Recognition of the toxin RelE by a designed minibinder

The starting design is an 86-residue minibinder that lays one strand and one helix against RelE, the toxin of a bacterial addiction module.

Target sequence: MRPQAELDIDEAYRWYEMQRDGLGDAFLQSVSDALERIKENPDGYQLIDGQKRRVLLHGFPYSLFFTIVDETVAVLGCFHASRNPTVWKKRR

Starting binder sequence: QNSSRRITLQLNPKPGEPVLIFEDEPYEVRLIWDKDKDGKDIYIVEMVEIKNGKEKVLKKEKVKKKDSVRIFFQFANEVLDIIANQ

This is the structural model for those sequences.
Amino acid sequence: MRPQAELDIDEAYRWYEMQRDGLGDAFLQSVSDALERIKENPDGYQLIDGQKRRVLLHGFPYSLFFTIVDETVAVLGCFHASRNPTVWKKRR
Amino acid sequence: QNSSRRITLQLNPKPGEPVLIFEDEPYEVRLIWDKDKDGKDIYIVEMVEIKNGKEKVLKKEKVKKKDSVRIFFQFANEVLDIIANQ
């Protein structure tokens, strides 16, 4: 089983690039924009499971899941809106 | 093991320090924000191998801000390919 958020984002990127040249780049721009929003207001995102938070990607049916530890954000995953919540609830 | 593989975002980076870090021991990919001598923002993506506390830069690219996250993940995917082929 492939681990964690980097593989989720890589899988989505590769899938979108297979659909249309440049669509994966647009997906990654949406990830970049979401990371900027987290940076600007990290505590502004609702806790969904203890320490876990979620930010919606604009333009794609995905959310980034993350936790905040001191001055850093740990990215736990990037999941399609239709994925079973147990997938991200198992992430630490 | 997959428990060492992670992506972190630095909320309050200093110039010359990483903004984004991908870790998959012994490799790291870093997106670094810095200032040039004129005070303009520059962005660098680098892939490093860390062994015995020593860093070896495997790949390094100065990038535009708008491309930085894409290239960061491109380098991270290359690390994943390196590990998969070992």

All structures and outcomes here come from computed models of the interface, not from measurement. Residues of RelE are always marked as the target's, and all others belong to the binder.

The binder's first strand pairs with the target, the backbones of I7, L9 and the loop residue L11 hydrogen bonding to those of target V75, V73 and E71. From the second strand, L20 reaches target L35. Along the helix, V69 meets target S32, R70 lies against target D25 and L28, F73 covers target I9 and L28, and N77 hydrogen bonds to target D10. Each trial modifies the best design so far, called the parent.

The first trial combines L9W, V19Y and N77K. L9 rests on target V73 and N77 on target D10, while V19 has no regular partner. If tested, this variant should come out far behind the parent. The model finds no reliable placement for it. Tryptophan may crowd the paired strands, though its effect cannot be separated from the others.

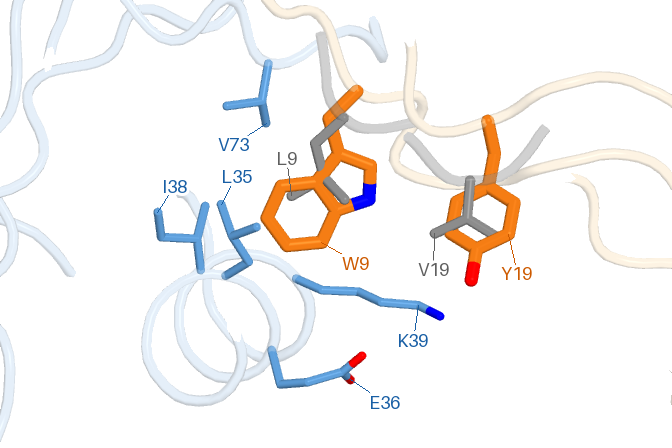
L9W and V19Y near target L35, K39 and V73, with old side chains in gray, new ones in orange and target residues in blue. The close-ups each come from a single predicted structure, whose polar contacts are dashed; the text goes by what most predictions agree on, which may be fewer bonds.

The second trial makes L9Y, V19F and F22N, of which only the first replaces an interface residue, the leucine on target V73. The predicted strength of binding shrinks sharply, and no dependable complex forms. Besides the added bulk at position 9, replacing F22 with a small polar residue could unsettle the binder's own fold.

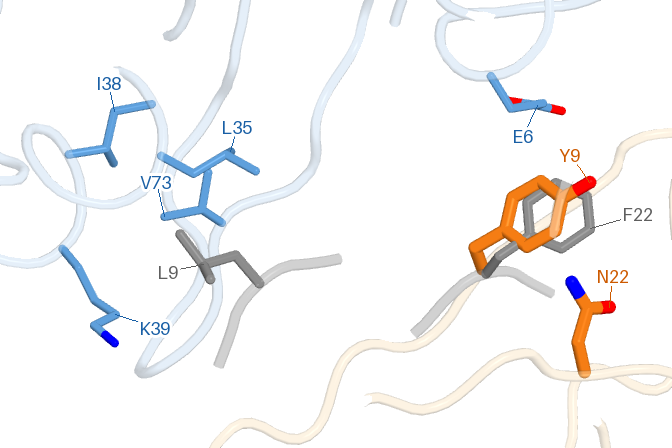
L9Y and F22N laid onto the parent's pose, with target E6, L35, K39 and V73.

Q10N shortens a strand residue that only grazes target E71 and T72. With this change, the parent is expected to remain the better binder. The asparagine brushes target E71 alone, and the binder shifts, bringing I7 onto target A5 and both F73 and A76 onto target E6. A peripheral residue can apparently influence how the whole binder sits.

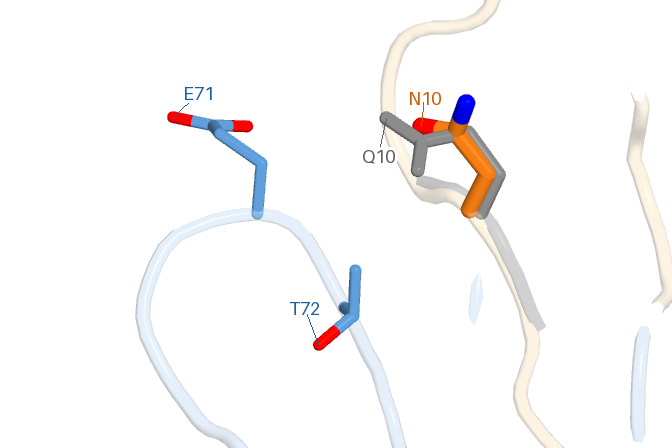
Q10N beside target E71 and T72.

L20V trims the leucine that reaches target L35. Predicted binding is much lower, and the binder has no settled position. Valine is also hydrophobic but is one carbon shorter, which suggests that leucine's reach matters, either to meet the target helix or to support the binder's neighboring side chains.

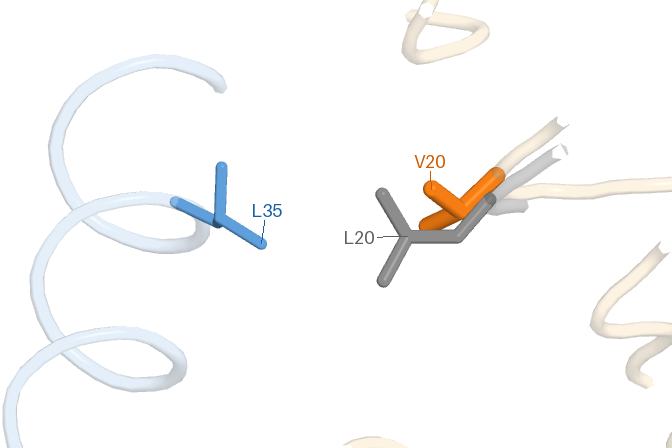
L20V opposite target L35.

The next trial joins I7L, Q10N and K51R. I7 lies on target V75, Q10 skims target E71 and T72, and K51 has no lasting contact. In a test, the combination should fall behind the parent. L7 keeps the isoleucine's contacts and N10 stays marginal, but R70 leaves target D25. Since Q10N is unfavorable alone, it may account for the decline.

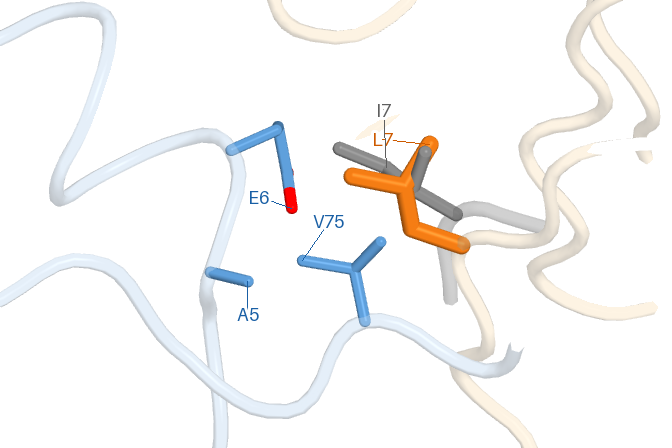
I7L among target A5, E6 and V75.

Q74H alters a helix residue that has no steady partner on the target. For this variant, the computed strength of binding grows. The histidine ring lies against target Y13 and hydrogen bonds to target D25, so its flat, polar side chain seems well suited to a spot with both an aromatic ring and a carboxylate. Q74H is carried forward.

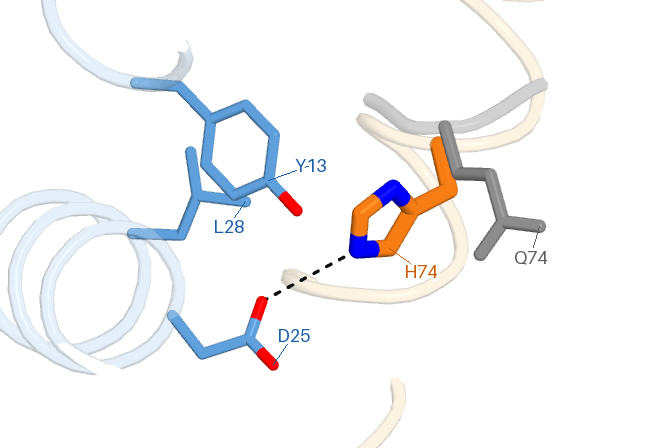
Q74H with target Y13, D25 and L28.

N2R changes a residue near the amino terminus that lightly touches target R92. The variant is predicted to roughly match the parent as a binder. The arginine finds no lasting partner, probably because this end of the chain is mobile, and the parent is retained.

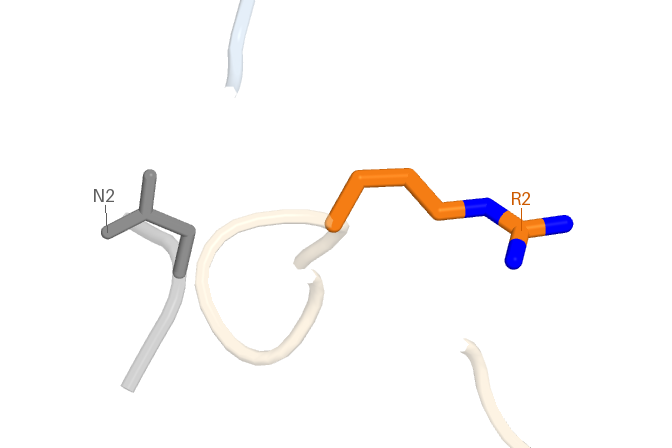
N2R, with the old binder laid onto the new pose and no target residue close enough to draw.

R6K, Q10F and H74N come together. R6 contacts target A74 and the backbone of target R92, Q10 sits loosely by target K39, E71 and T72, and H74 engages target Y13 and D25. Modelled binding is about steady, so the parent stays. K6 and N74 lose their predecessors' contacts and N77 loses its bond to target D10, while F10 and T8 settle onto target T72. The new packing may offset those losses.

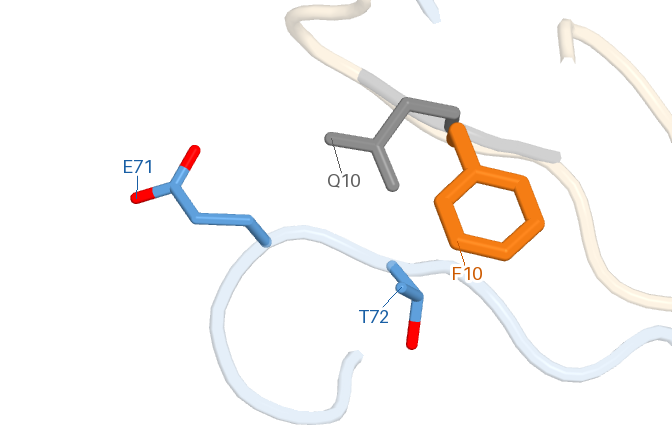
Q10F beside target E71 and T72.

The following trial makes Q1W, L11N and D81Y. Q1 grazes target M1, L11 nestles among target K39, P42, E71 and V73, and D81 forms a salt bridge with target R14. If tested, the variant should trail the parent by a wide margin. It cannot be placed with confidence, plausibly because it gives up both a hydrophobic anchor and a charge pair.

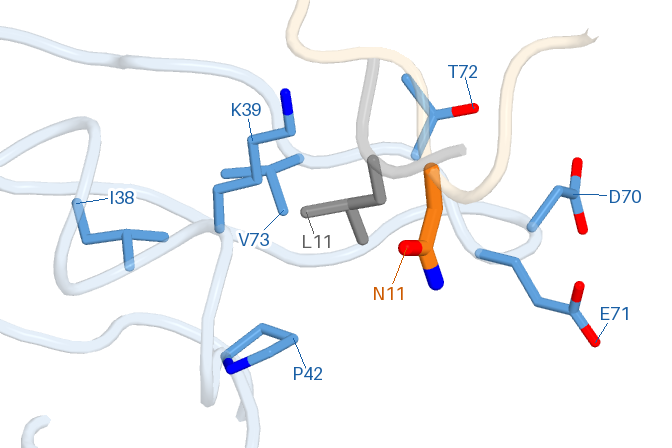
L11N among target I38, K39, P42, E71 and V73.

L9E, R70Y and A84E are tried next. In this parent L9 touches target L35, K39 and V73, R70 touches target D25 and L28, and A84 has no regular contact. The predicted strength of binding shrinks greatly, with no well-defined complex. Burying a carboxylate between target L35 and V73 is a likely cost, though the other substitutions may contribute.

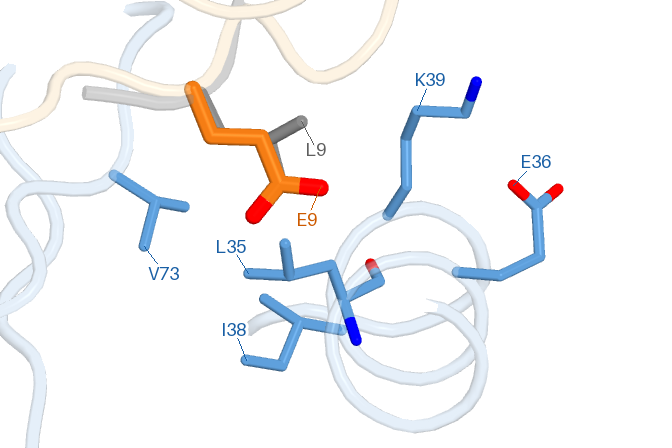
L9E laid onto the parent's pose, near target L35, I38, K39 and V73.

N12T, R70Y and H74R replace a loop residue bonded to target E71 and the helix pair covering target Y13, D25 and L28. With these in place, the parent is expected to be much the better binder. T12 preserves the hydrogen bond, but Y70 keeps only target L28 and R74 disengages. Contacts of T8 with target A74 and L80 with target E6 also lapse. The damage probably centers on the patch around target D25.

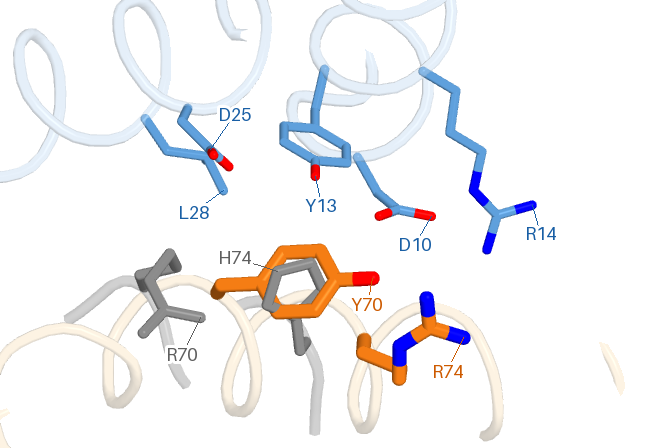
R70Y and H74R facing target Y13, D25 and L28.

S4N, N52G and F72A change two loop residues and a helix residue, none in steady contact with the target. Predicted binding is higher. The new residues also stay clear of the target, while T8 gains packing on target T72 and N77 loses it on target D10. These contacts do not explain the improvement. All three substitutions pass into the parent.

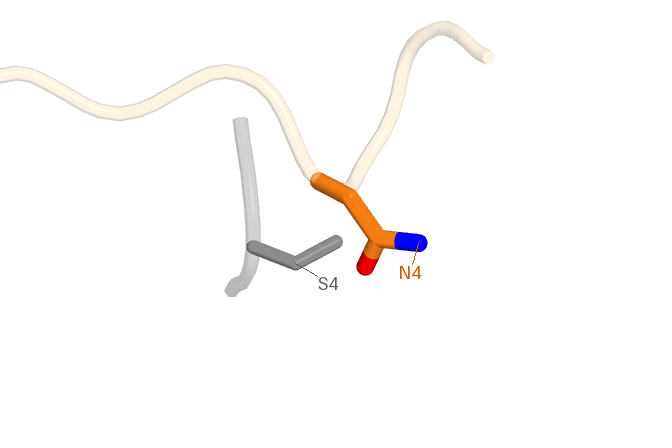
S4N, with no target residue close enough to draw.

L9Y is now combined with D24R and K66T. L9 lies among target L35, K39 and V73, D24 has no regular partner, and K66 brushes target Q29. If tested, this variant should come out behind the parent. Tyrosine keeps the leucine's contacts and adds a hydrogen bond to target E36, but L20 leaves target L35 and H74 loses its bond to target D25. The ring can fit, it seems, though perhaps at its neighbors' expense.

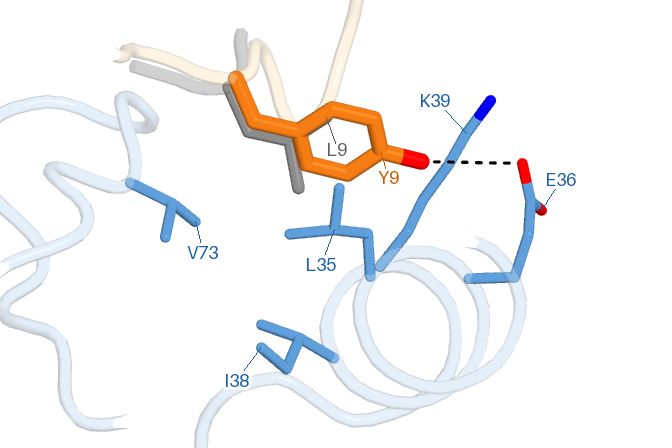
L9Y with target L35, E36, K39 and V73.

Another trial makes R5K, R70E and H74S. R5 has no steady contact in this parent, whereas R70 and H74 span target Y13, D25 and L28. The computed strength of binding drops steeply, and no convincing arrangement emerges. Glutamate would probably repel target D25, and serine lacks the ring that meets target Y13.

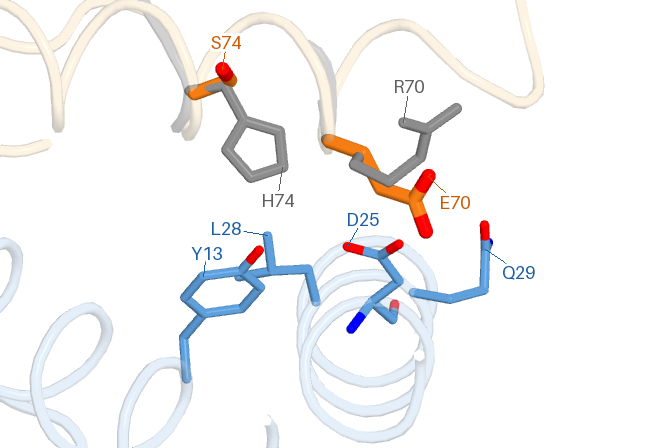
R70E and H74S near target Y13, D25, L28 and Q29.

L9Y, Q10W and L11Y put three aromatic residues in a row. Both leucines touch target K39 and V73, and Q10 now hydrogen bonds to target T72. The parent is predicted to be by far the better binder. The variant's position is uncertain, suggesting that the paired strands cannot accommodate so much bulk at once.

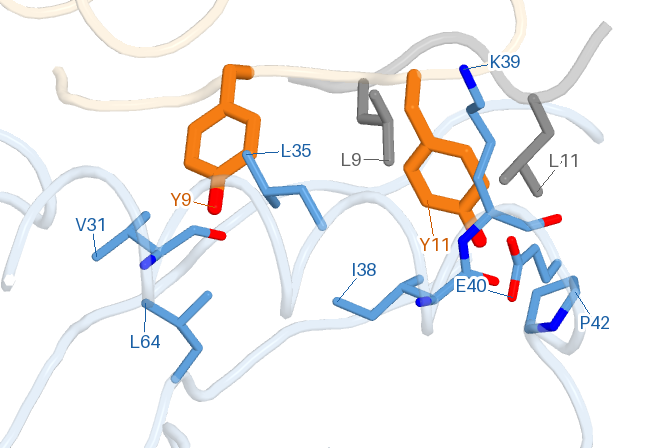
L11Y and L9Y laid onto the parent's pose, with target L35, I38, K39 and P42.

I7N, R70L and H74E alter the strand residue on target V75 and the helix pair around target D25. Modelled binding is far lower, with no reliable docking. Asparagine is likely a poor partner for valine, and E74 would bring a negative charge close to target D25, but no single cause is isolated.

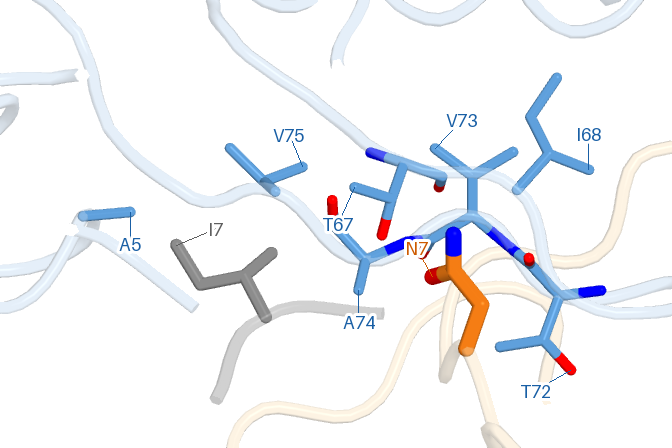
I7N laid onto the parent's pose, near target A5, V73, A74 and V75.

R5M, Q10Y and N77S follow. R5 lacks a steady partner, Q10 bonds to target T72, and N77 now only skims target D10 and R14. If tested, this variant should come out ahead of the parent. M5 lies on target E6 and makes a backbone hydrogen bond with target Q4, Y10 rests on target T72, and S77 hydrogen bonds to target D10. L9 also reaches target I38, although H74 loses its bond to target D25. Any of the substitutions could contribute, and Y10 echoes the aromatic packing seen with F10. All are carried forward.

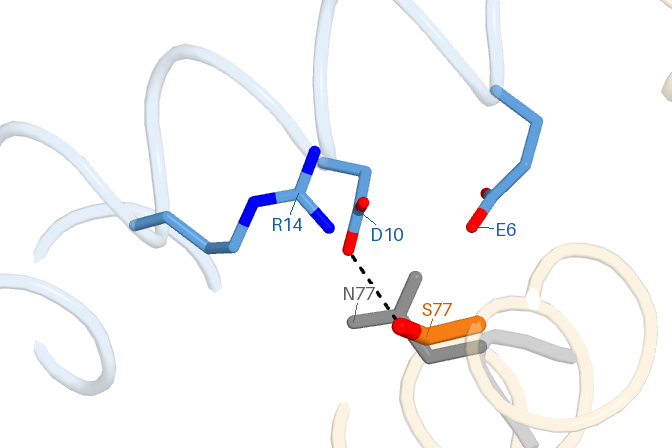
N77S with target E6, D10 and R14.

Y10P, K60R and L80I are applied to the new parent. Y10 lies on target T72, K60 has no regular contact, and L80 touches target E6, L7 and D10. The predicted strength of binding shrinks. Proline scarcely reaches target E71 and T72, and I80 loses target D10. L9 also leaves target I38, and L20 leaves target L35. Proline, which lacks an amide hydrogen and constrains the backbone, may distort the pairing strand.

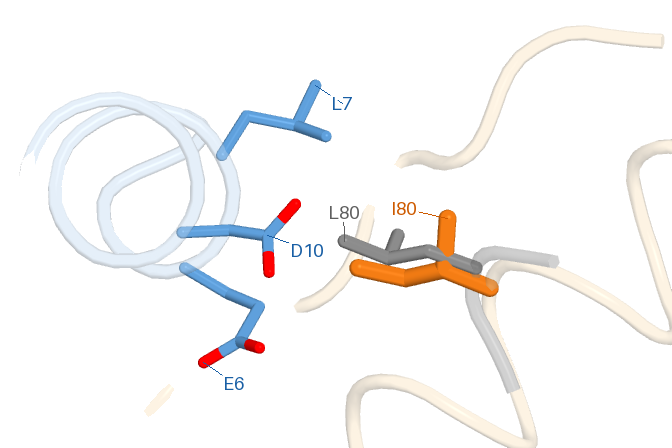
L80I beside target E6, L7 and D10.

The next trial combines M5R, N12K and L80I. M5 contacts target Q4 and E6, N12 bonds to target E71, and L80 spans target E6, L7 and D10. With these changes, the parent is expected to be outperformed. R5 forms a salt bridge with target D8, K12 lies against target E71, and I80 keeps target D10. H74 regains its bond to target D25, and S77 adds a backbone hydrogen bond with target R14. Positive charges beside acidic target residues plausibly help, while the effect of L80I itself remains unresolved. All three are kept.

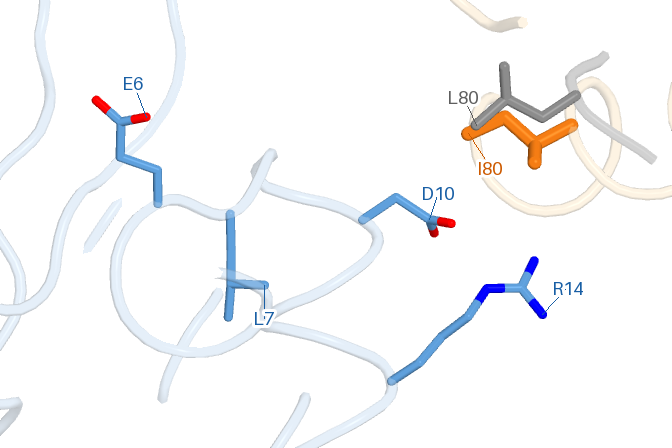
L80I with target E6, L7, D10 and R14.

This last variant is the best overall, with a confidently modelled interface and predicted binding far better than the start's. It carries S4N, Q10Y, N12K, N52G, F72A, Q74H, N77S and L80I, with position 5 back to arginine.

Final binder sequence: QNSNRRITLYLKPKPGEPVLIFEDEPYEVRLIWDKDKDGKDIYIVEMVEIKGGKEKVLKKEKVKKKDSVRIAFHFASEVIDIIANQ

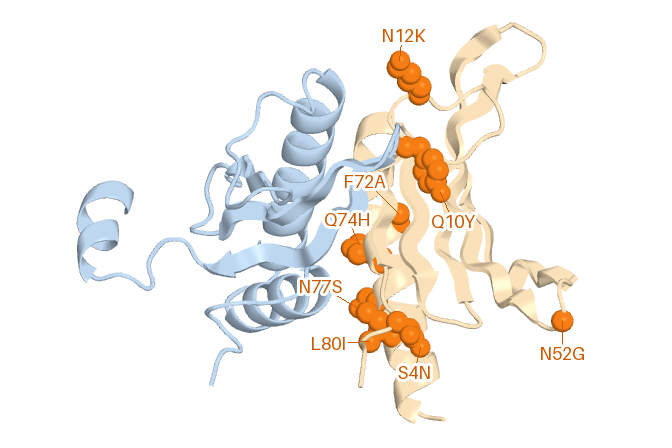
The whole final complex, with the target in pale blue, the binder in pale orange and side chains that differ from the start as orange spheres.

Against RelE, the predictions favor a strand that pairs with target E71, V73 and V75 and carries aliphatic side chains at positions 7, 9 and 11, supported by a leucine at 20 that reaches target L35. They also favor an aromatic residue at 10 over target T72 and positive residues at 5 and 12 near target D8 and E71, although this evidence comes from combined substitutions. On the helix, the preferred design has V69 and F73 for nonpolar packing, R70 and H74 around target D25 and Y13, a small hydrogen-bonding residue at 77 by target D10, an aliphatic residue at 80, and D81 opposite target R14.

The predictions disfavor shortening L20 to valine or Q10 to asparagine. With less certainty about individual causes, they also disfavor polar or bulky replacements for the aliphatic residues at 7, 9 and 11, proline within the pairing strand, and acidic side chains facing target D25.